A binder to this site on the Bacillota 4-methyl-5(β-hydroxyethyl)-thiazole monophosphate biosynthesis protein faced a mixed chemical problem: glycine-rich segments with polar backbone lay alongside acidic, amide and aromatic side chains, and any polar group covered would have to give up its water.

The target sequence was: MAKVLAFLADGLEDVEALAVIDLLRRARVETTTVSIKDDNLVTTSHGVMLHADKKFDEINFDEYDVLFLPGGGVGTENLFNCEKLKEKILEFDKAGKTLAAICAAPSVFGRMGLLKGKKATCYPGFEEQLLGATPTGERVVTDGNYITSKGMGTAIDLGLELIKVLVSEEKSEEIAKQVQYK

The starting binder, a nanobody of 123 residues, was: EVQLVESGGGLVKPGGSLRLSCAASGFTISDDYMAWFRQAPGKEREFVSAIIWGDLSFYADSVKGRFTISRDNAKNSLYLQMNSLRAEDTAVYYCARDDFSLYFTPTKFYGYWGQGTLVTVSS

Computed backbone of the complex, before any changes:
């Protein structure tokens, strides 16, 4: 079963993070939340306080298959400014492991040049930061090992796409029905 | 009508301090996201600092540890305390708000701006 790291930074978007984590855990996908701070306590962009499972330095990255970045304006900049996270993003990319992001956070991959020649989506207005990509404007885009989504209103779409990719289309449809999405 | 009015700019020597104020009217400043931007001569307007819900604050790398953003909801005002000022901090400083609460740093996401207050850091 695939194992997921969800990275939490101060200023992350509440629903984008929690909806994806919630859906993955319903599907029994092991999902570990990781603070990029030297503190497990992270405050969302709307003031919700979250306690991450682990700090960055406590992670054995070889055990994980998916790197997920929630959005948020401030949250995305904090992720991008975290050099050790970007090093792991590059390692996941070279290994062909799954890289997912939503809202402004696809711009982390884009600014690193990792989306060249790929289709991707993001929050409207961030397309120019998807360097070398074809921004589609779709709710969720899967291209190779990259999965991107538009924002808070598409967070469930992203979680369901991840379940589809990591488990099965049948499990994704089952979870969608169980959470009353369909 | 939403209005933002900055004040407190002026001439200061390197190493000095200034406190900028932004008086808000037409809305309650306790809204989740307020920011300071600055524009140096010949440059684009750039993000300086933001204060978001729960008074969580964020700073551009160039000002971290020297600048402090705050607000006073009773006075409906936003502040920027600027310490250890440098020549490169010389700019017109703007208070900004986005009434859609988008929480992004690029200027395109801010619909409301003050007229600016000039800060000059010079010997």
């Amino acid at each position: 079963m695939a194992k997921v790291l969800a990275f939490l930074a101060d200023g992350l978007e509440d629903v984008e993070a929690l909806a994806v984590i919630d859906l993955l855990r319903r599907a029994r996908v092991e999902t570990t939340t990781v603070s990029i701070k030297d503190d497990n306590l992270v405050t969302t962009s709307h003031g919700v306080m979250l306690h991450a499972d682990k700090k960055f330095d406590e992670i054995n990255f070889d055990e994980y298959d998916v790197l997920f970045l929630p959005g948020g304006g401030v949250g995305t900049e904090n992720l991008f400014n975290c050099e050790k996270l970007k090093e792991k993003i590059l390692e996941f990319d070279k290994a062909g492991k799954t890289l997912a992001a939503i809202c402004a956070a696809p711009s982390v991959f884009g600014r690193m040049g990792l989306l060249k020649g790929k289709k991707a989506t993001c929050y409207p207005g961030f397309e120019e930061q998807l360097l070398g990509a074809t921004p589609t404007g779709e709710r969720v885009v899967t291209d190779g090992n990259y999965i991107t989504s538009k924002g808070m209103g598409t967070a469930i779409d992203l979680g369901l796409e991840l379940i589809k990719v990591l488990v099965s289309e049948e499990k994704s449809e089952e979870i969608a029905k169980q959470v009353q999405y369909k | 009508e939403v209005q933002l009015v900055e004040s407190g700019g002026g001439l200061v020597k390197p190493g000095g301090s200034l406190r900028l104020s932004c008086a808000a009217s037409g809305f309650t400043i306790s809204d989740d996201y307020m920011a300071w931007f600055r524009q140096a001569p010949g440059k684009e307007r750039e993000f300086v600092s933001a204060i978001i819900w729960g008074d969580l604050s964020f700073y551009a790398d160039s000002v971290k540890g020297r600048f402090t953003i705050s607000r006073d909801n009773a006075k409906n005002s936003l502040y920027l305390q600027m310490n250890s000022l440098r020549a490169e901090d010389t700019a017109v400083y703007y208070c900004a708000r986005d009434d859609f609460s988008l929480y992004f740093t690029p200027t395109k996401f801010y619909g409301y701006w003050g007229q600016g207050t000039l800060v000059t850091v010079s010997s």

Residues were numbered sequentially along each chain, without an antibody scheme. All structures and outcomes were computed, and none was confirmed by experiment.

In the starting model, the binder's CDR2 placed Trp53 against target Gly47, Leu56 against Asp10 and Thr43, and Phe58 against Val74 and Asn78. From CDR3, Phe104, Pro106, Lys108 and Phe109 gathered around the target loop spanning Tyr123 to Phe126. Each trial edited the best design so far, the incumbent.

The first mutant, F58Y, showed diminished predicted binding. The edit added only a hydroxyl to the ring lying on target Val74 and Asn78, yet the complex could no longer be modelled reliably, leaving no new contacts to explain the loss.

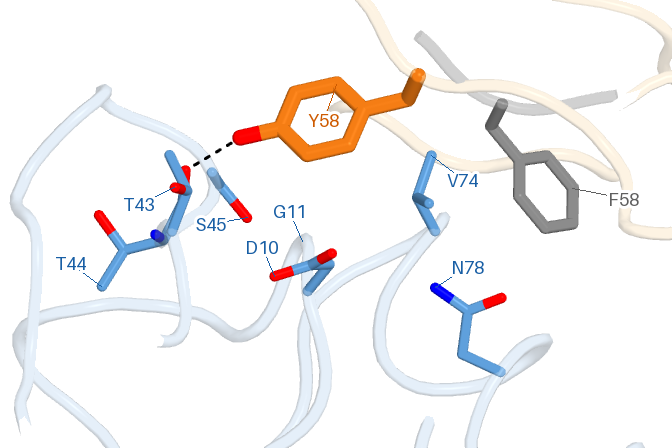
F58Y is shown near target Val74 and Asn78, with the old side chain gray, the new one orange and target residues blue. These views use one predicted model apiece and draw its polar contacts as dashes; only those that persist from model to model count as bonds in the text.

The next trial considered K108V, which worsened predicted binding. Binder Lys108 had rested on target Gly125 and hydrogen-bonded to its backbone. Valine's short side chain cannot donate that bond, a plausible cause, although no dependable pose emerged to confirm it.

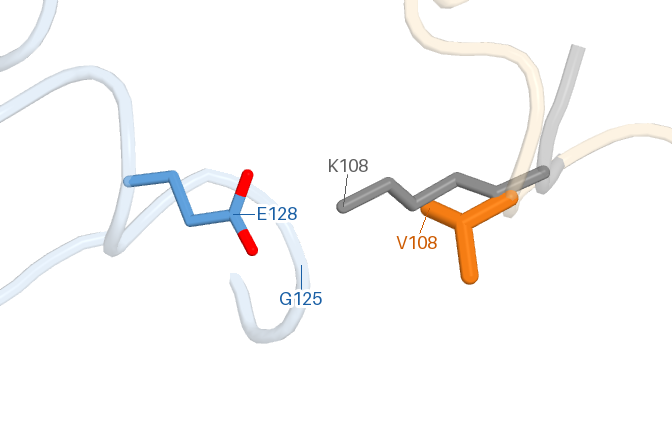
K108V is shown beside target Gly125 and Glu128.

W53Q/P106I weakened modelled binding. It replaced the indole on target Gly47 with a flexible amide and removed the rigid proline lying against target Phe126. The binder's placement became uncertain, and neither edit could be blamed alone.

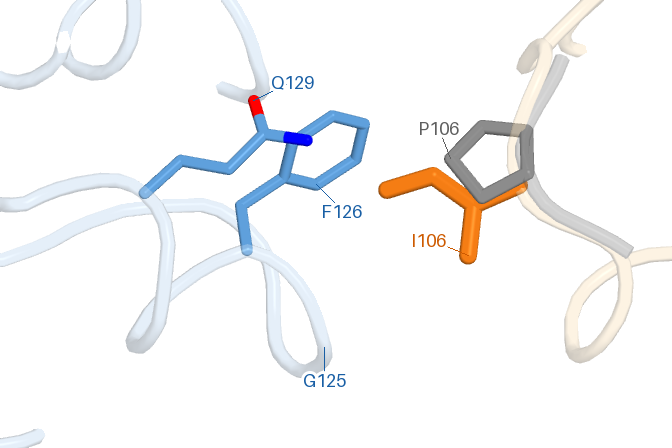
P106I is shown with target Gly125, Phe126 and Gln129.

The effect of Y33K/F109Y was to lower predicted affinity. Binder Tyr33, in CDR1, had lacked a stable contact, whereas Phe109 had covered target Tyr123, Gly125 and Phe126. Either the new charge or the new hydroxyl may have been unwelcome, but the binding mode was unresolved.

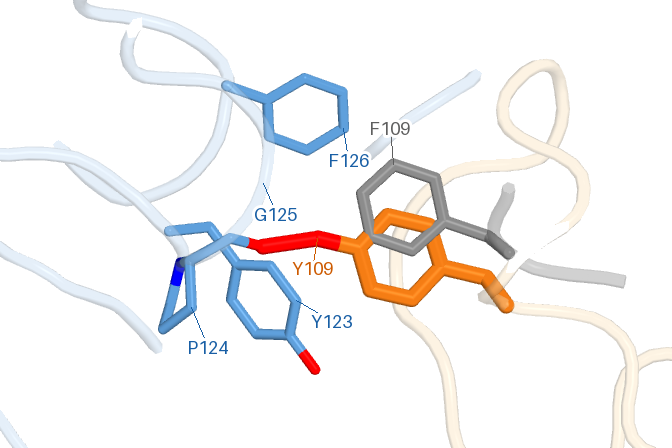
F109Y is shown against the target loop from Tyr123 to Phe126.

Mutant F58I/Y103F/F109W showed diminished computed binding. It removed the ring beside target Val74, took the hydroxyl from the CDR3 tyrosine on target Ser45, and enlarged the ring facing target Tyr123. No trustworthy pose separated these effects, and the starting design remained the incumbent.

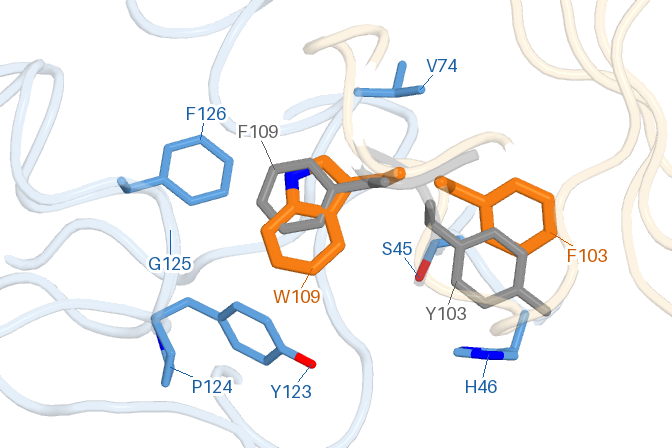
Y103F/F109W is shown with target Ser45, His46, Tyr123 and Phe126.

The sixth trial considered I52L/W53F/S101G, which improved predicted binding and became the incumbent. In CDR2, Ile52 had grazed target Gly11, Ser45 and Val74, whereas leucine grazed only Ser45, and Phe53 lost tryptophan's contact with target Gly47. In CDR3, Gly101 brushed target His46, where serine had held no steady contact. These sparse contacts did not explain the gain, though smaller residues may have let the loops settle differently.

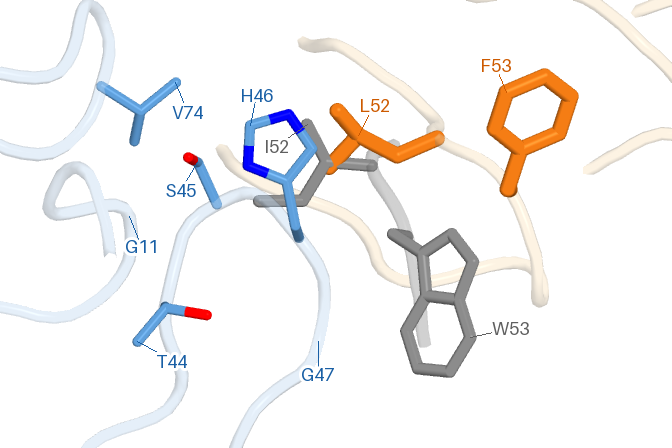
I52L/W53F is shown near target Gly11, Ser45, Gly47 and Val74.

F58W/F109Y weakened predicted binding and was discarded. In the incumbent, binder Phe58 lay against target Asp10, Gly11 and Val74, while Phe109 still covered the Tyr123 loop. The mutant could not be placed with confidence. F109Y had now appeared in two unfavorable trials, but never alone.

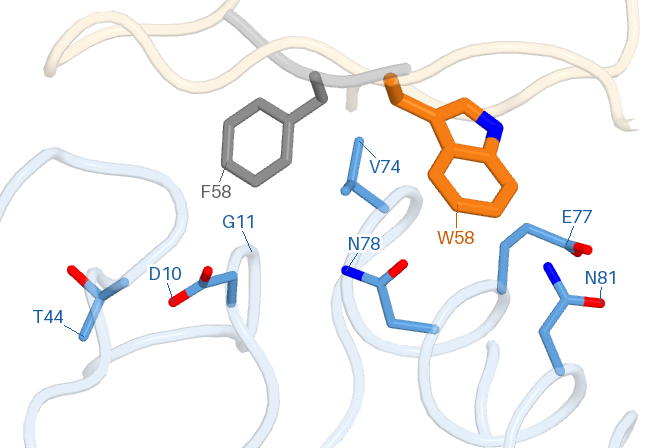
F58W is shown among target Asp10, Gly11, Val74 and Asn78.

The effect of F58Y/Y103G/P106L was to raise predicted affinity, and all three edits were carried forward. Binder Tyr58 left target Asp10 and Gly11 to lie along the helical residues Val74, Glu77 and Asn78, hydrogen-bonding to Asn81. Gly103 gave up tyrosine's contacts with target Ser45 and His46 but kept the backbone bond to Val74, and binder Tyr33 now bonded to the Ser45 backbone. Leu106, like proline, rested on target Phe126. Since F58Y alone had been unfavorable in the starting design, its value apparently depended on the surrounding residues.

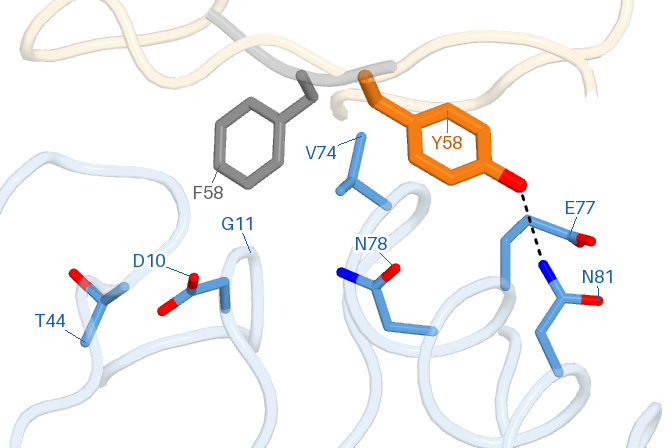
F58Y is shown with target Val74, Glu77, Asn78 and Asn81.

Mutant Y33Q/Y58H/T105R showed diminished modelled binding. Binder Gln33 lost tyrosine's hold on target Ser45 and His46, His58 retained only target Val74, and Phe104 slipped from target Gly72 and Ala104. In CDR3, Arg105 formed a salt bridge with target Glu77, which threonine had only skimmed. The new ion pair evidently did not offset the other changes, and the incumbent stood.

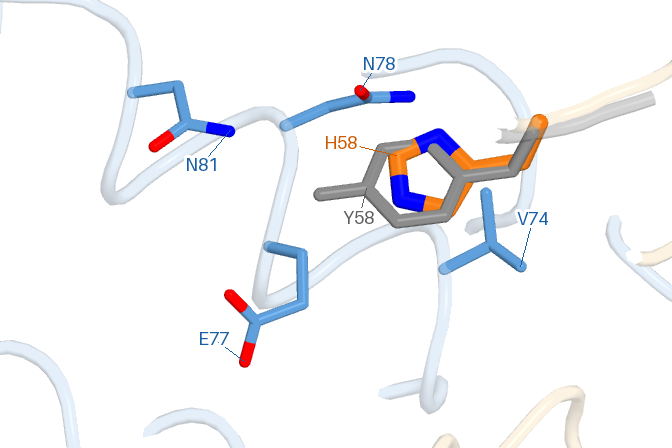
Y58H is shown beside target Val74, Glu77, Asn78 and Asn81.

The tenth trial considered Y33V, which improved predicted binding and was retained. Valine surrendered tyrosine's hydrogen bond to the target Ser45 backbone and its packing against Ser45 and His46. Binder Phe53 gained contact with Ser45, while Phe104 lost target Ala104. A compact, nonpolar residue at position 33 may have made room for CDR2, outweighing the lost bond.

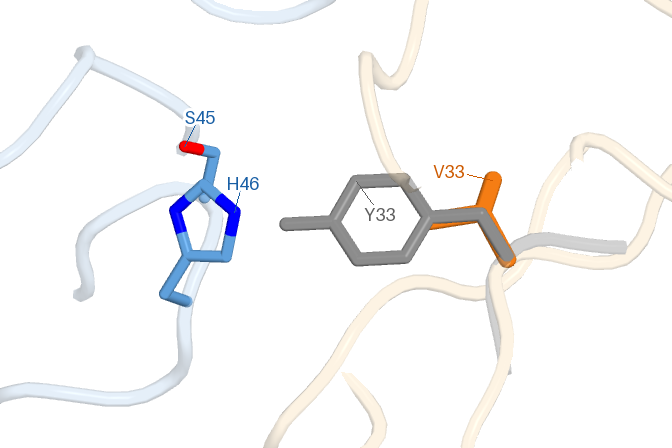
Y33V is shown near target Ser45 and His46.

L52V/Y58V greatly weakened predicted binding and was rejected. Binder Leu52 had by then settled against target Ser45 and Val74, but valine scarcely reached Val74. Val58 kept target Val74 while losing Glu77, Asn78 and the bond to Asn81. Nearby, binder Phe53 shifted from target Ser45 to Gly47, and Gly101 lost a backbone bond to target His46. Both valines were probably too short, although their shares of the loss were not separated.

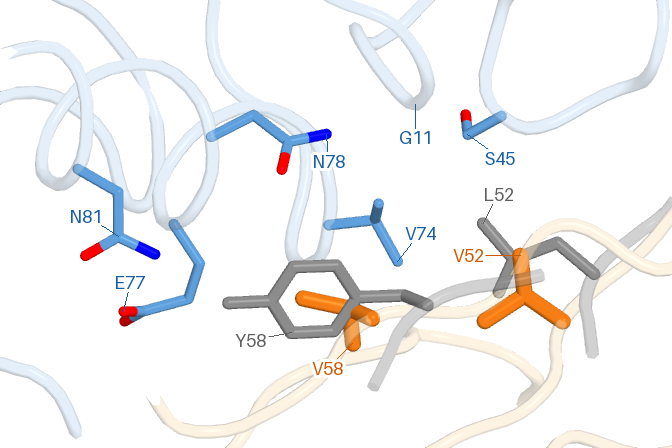
L52V/Y58V is shown with target Ser45, Val74, Glu77, Asn78 and Asn81.

The effect of S57T/F100V was to raise computed affinity, giving a new incumbent. Position 57, in CDR2, made no lasting contact before or after. In CDR3, Val100 lightly touched target Tyr123, whereas phenylalanine had had no steady partner. Binder Leu102 left Tyr123 and gained a backbone-to-backbone hydrogen bond with target Gly73, while Gly101 lost its bond to target His46 and Phe104 its contact with target Cys103. The benefit may therefore have been indirect, through a reseating of CDR3.

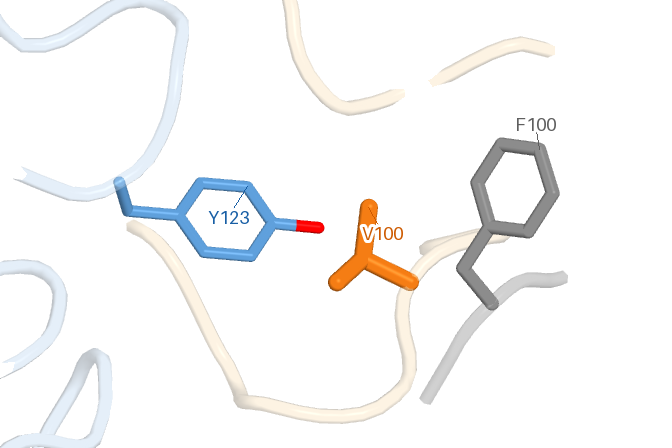
F100V is shown beside target Tyr123.

Mutant F104H/K108L showed sharply diminished predicted binding and was set aside. Binder Phe104 had spanned target Gly72, Gly73, Tyr123 and Phe126, but the smaller, more polar histidine kept only Gly73. Leu108 still lay on target Gly125 without lysine's hydrogen bond. Lost aromatic packing and the missing donor could both have contributed.

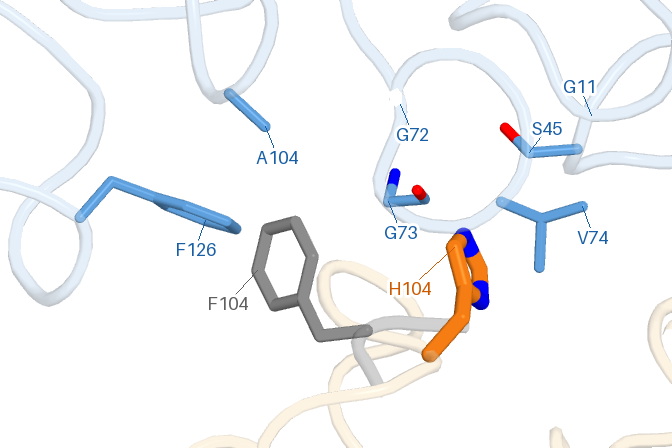
F104H is shown among target Gly72, Gly73, Val74 and Phe126.

The following trial considered T105R/F109T, which severely worsened modelled binding and left the incumbent in place. Binder Arg105 met target Glu77 more fully than threonine had, this time without a salt bridge. Thr109 lost the ring's contacts with target Tyr123, Gly125 and Phe126. Binder Lys108 also lost its bond to Gly125, and Leu56 left target Thr43. Removal of the ring seemed the likelier cause, although T105R had also featured in an earlier loss.

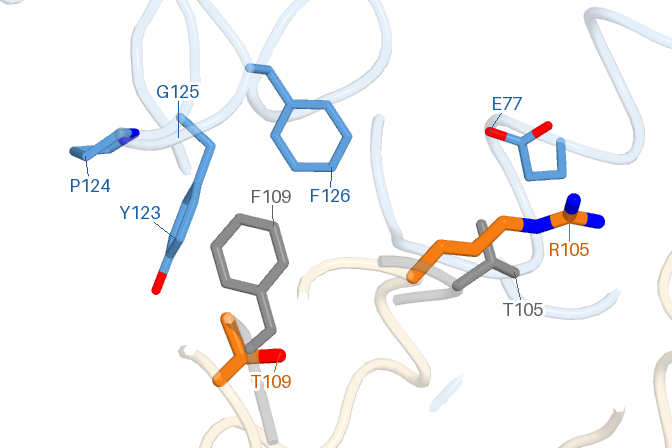
T105R/F109T is shown with target Glu77, Tyr123, Gly125 and Phe126.

D32Y/G101N improved predicted binding and was kept. Binder position 32, in CDR1, shed a negative charge but had no stable target contact as either residue. Gly101 had only brushed target Ser45 and His46, whereas Asn101 restored the hydrogen bond to His46 through its own backbone. Asparagine, being less flexible than glycine, may have steadied the loop, but neither edit was tested alone.

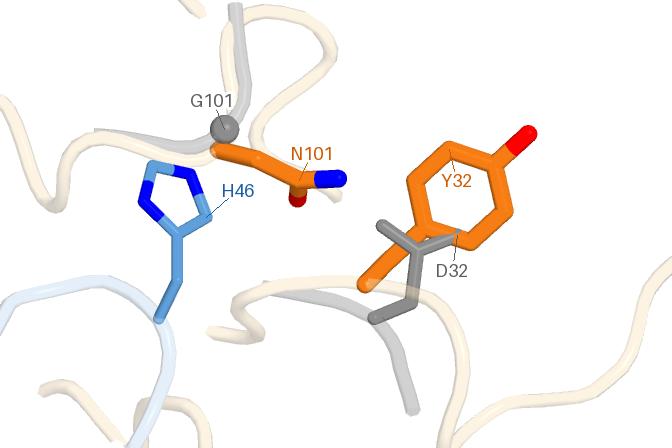
D32Y/G101N is shown with target His46.

This design was the overall best, with a confidently modelled interface and far better predicted binding than the start: EVQLVESGGGLVKPGGSLRLSCAASGFTISDYVMAWFRQAPGKEREFVSAILFGDLTYYADSVKGRFTISRDNAKNSLYLQMNSLRAEDTAVYYCARDDVNLGFTLTKFYGYWGQGTLVTVSS

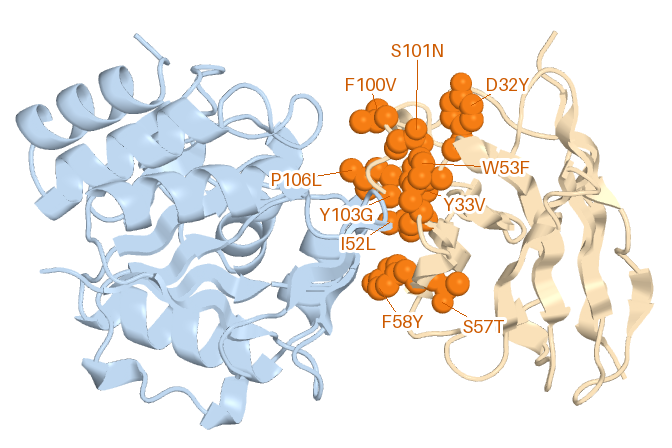
The final complex is shown with the target pale blue, the binder pale orange and side chains that differ from the start as orange spheres.

Taken together, the predictions favored a binder with aromatic anchors on two parts of the target. Tyrosine at binder position 58, in the edited background, lay along the helix from Val74 to Asn81 and supplied a hydrogen bond. Phenylalanines at 104 and 109 covered target Tyr123 and Phe126, supported by leucine at 106 and by lysine at 108 as a donor to the Gly125 backbone. Binder residues 101 to 103 used their own backbone to bond with target His46, Gly73 and Val74, while the nonpolar Leu52, Phe53 and Leu56 completed the CDR2 face. Away from the main contacts, valine was preferred to tyrosine at 33 and accompanied a gain at 100.

The predictions disfavored replacing Lys108 with an aliphatic residue and, in combined edits, shortening positions 52 and 58, placing smaller polar residues at 104 or 109, or introducing arginine at 105. They favored keeping the aromatic packing and backbone pairing intact over acquiring a new charged contact at their expense.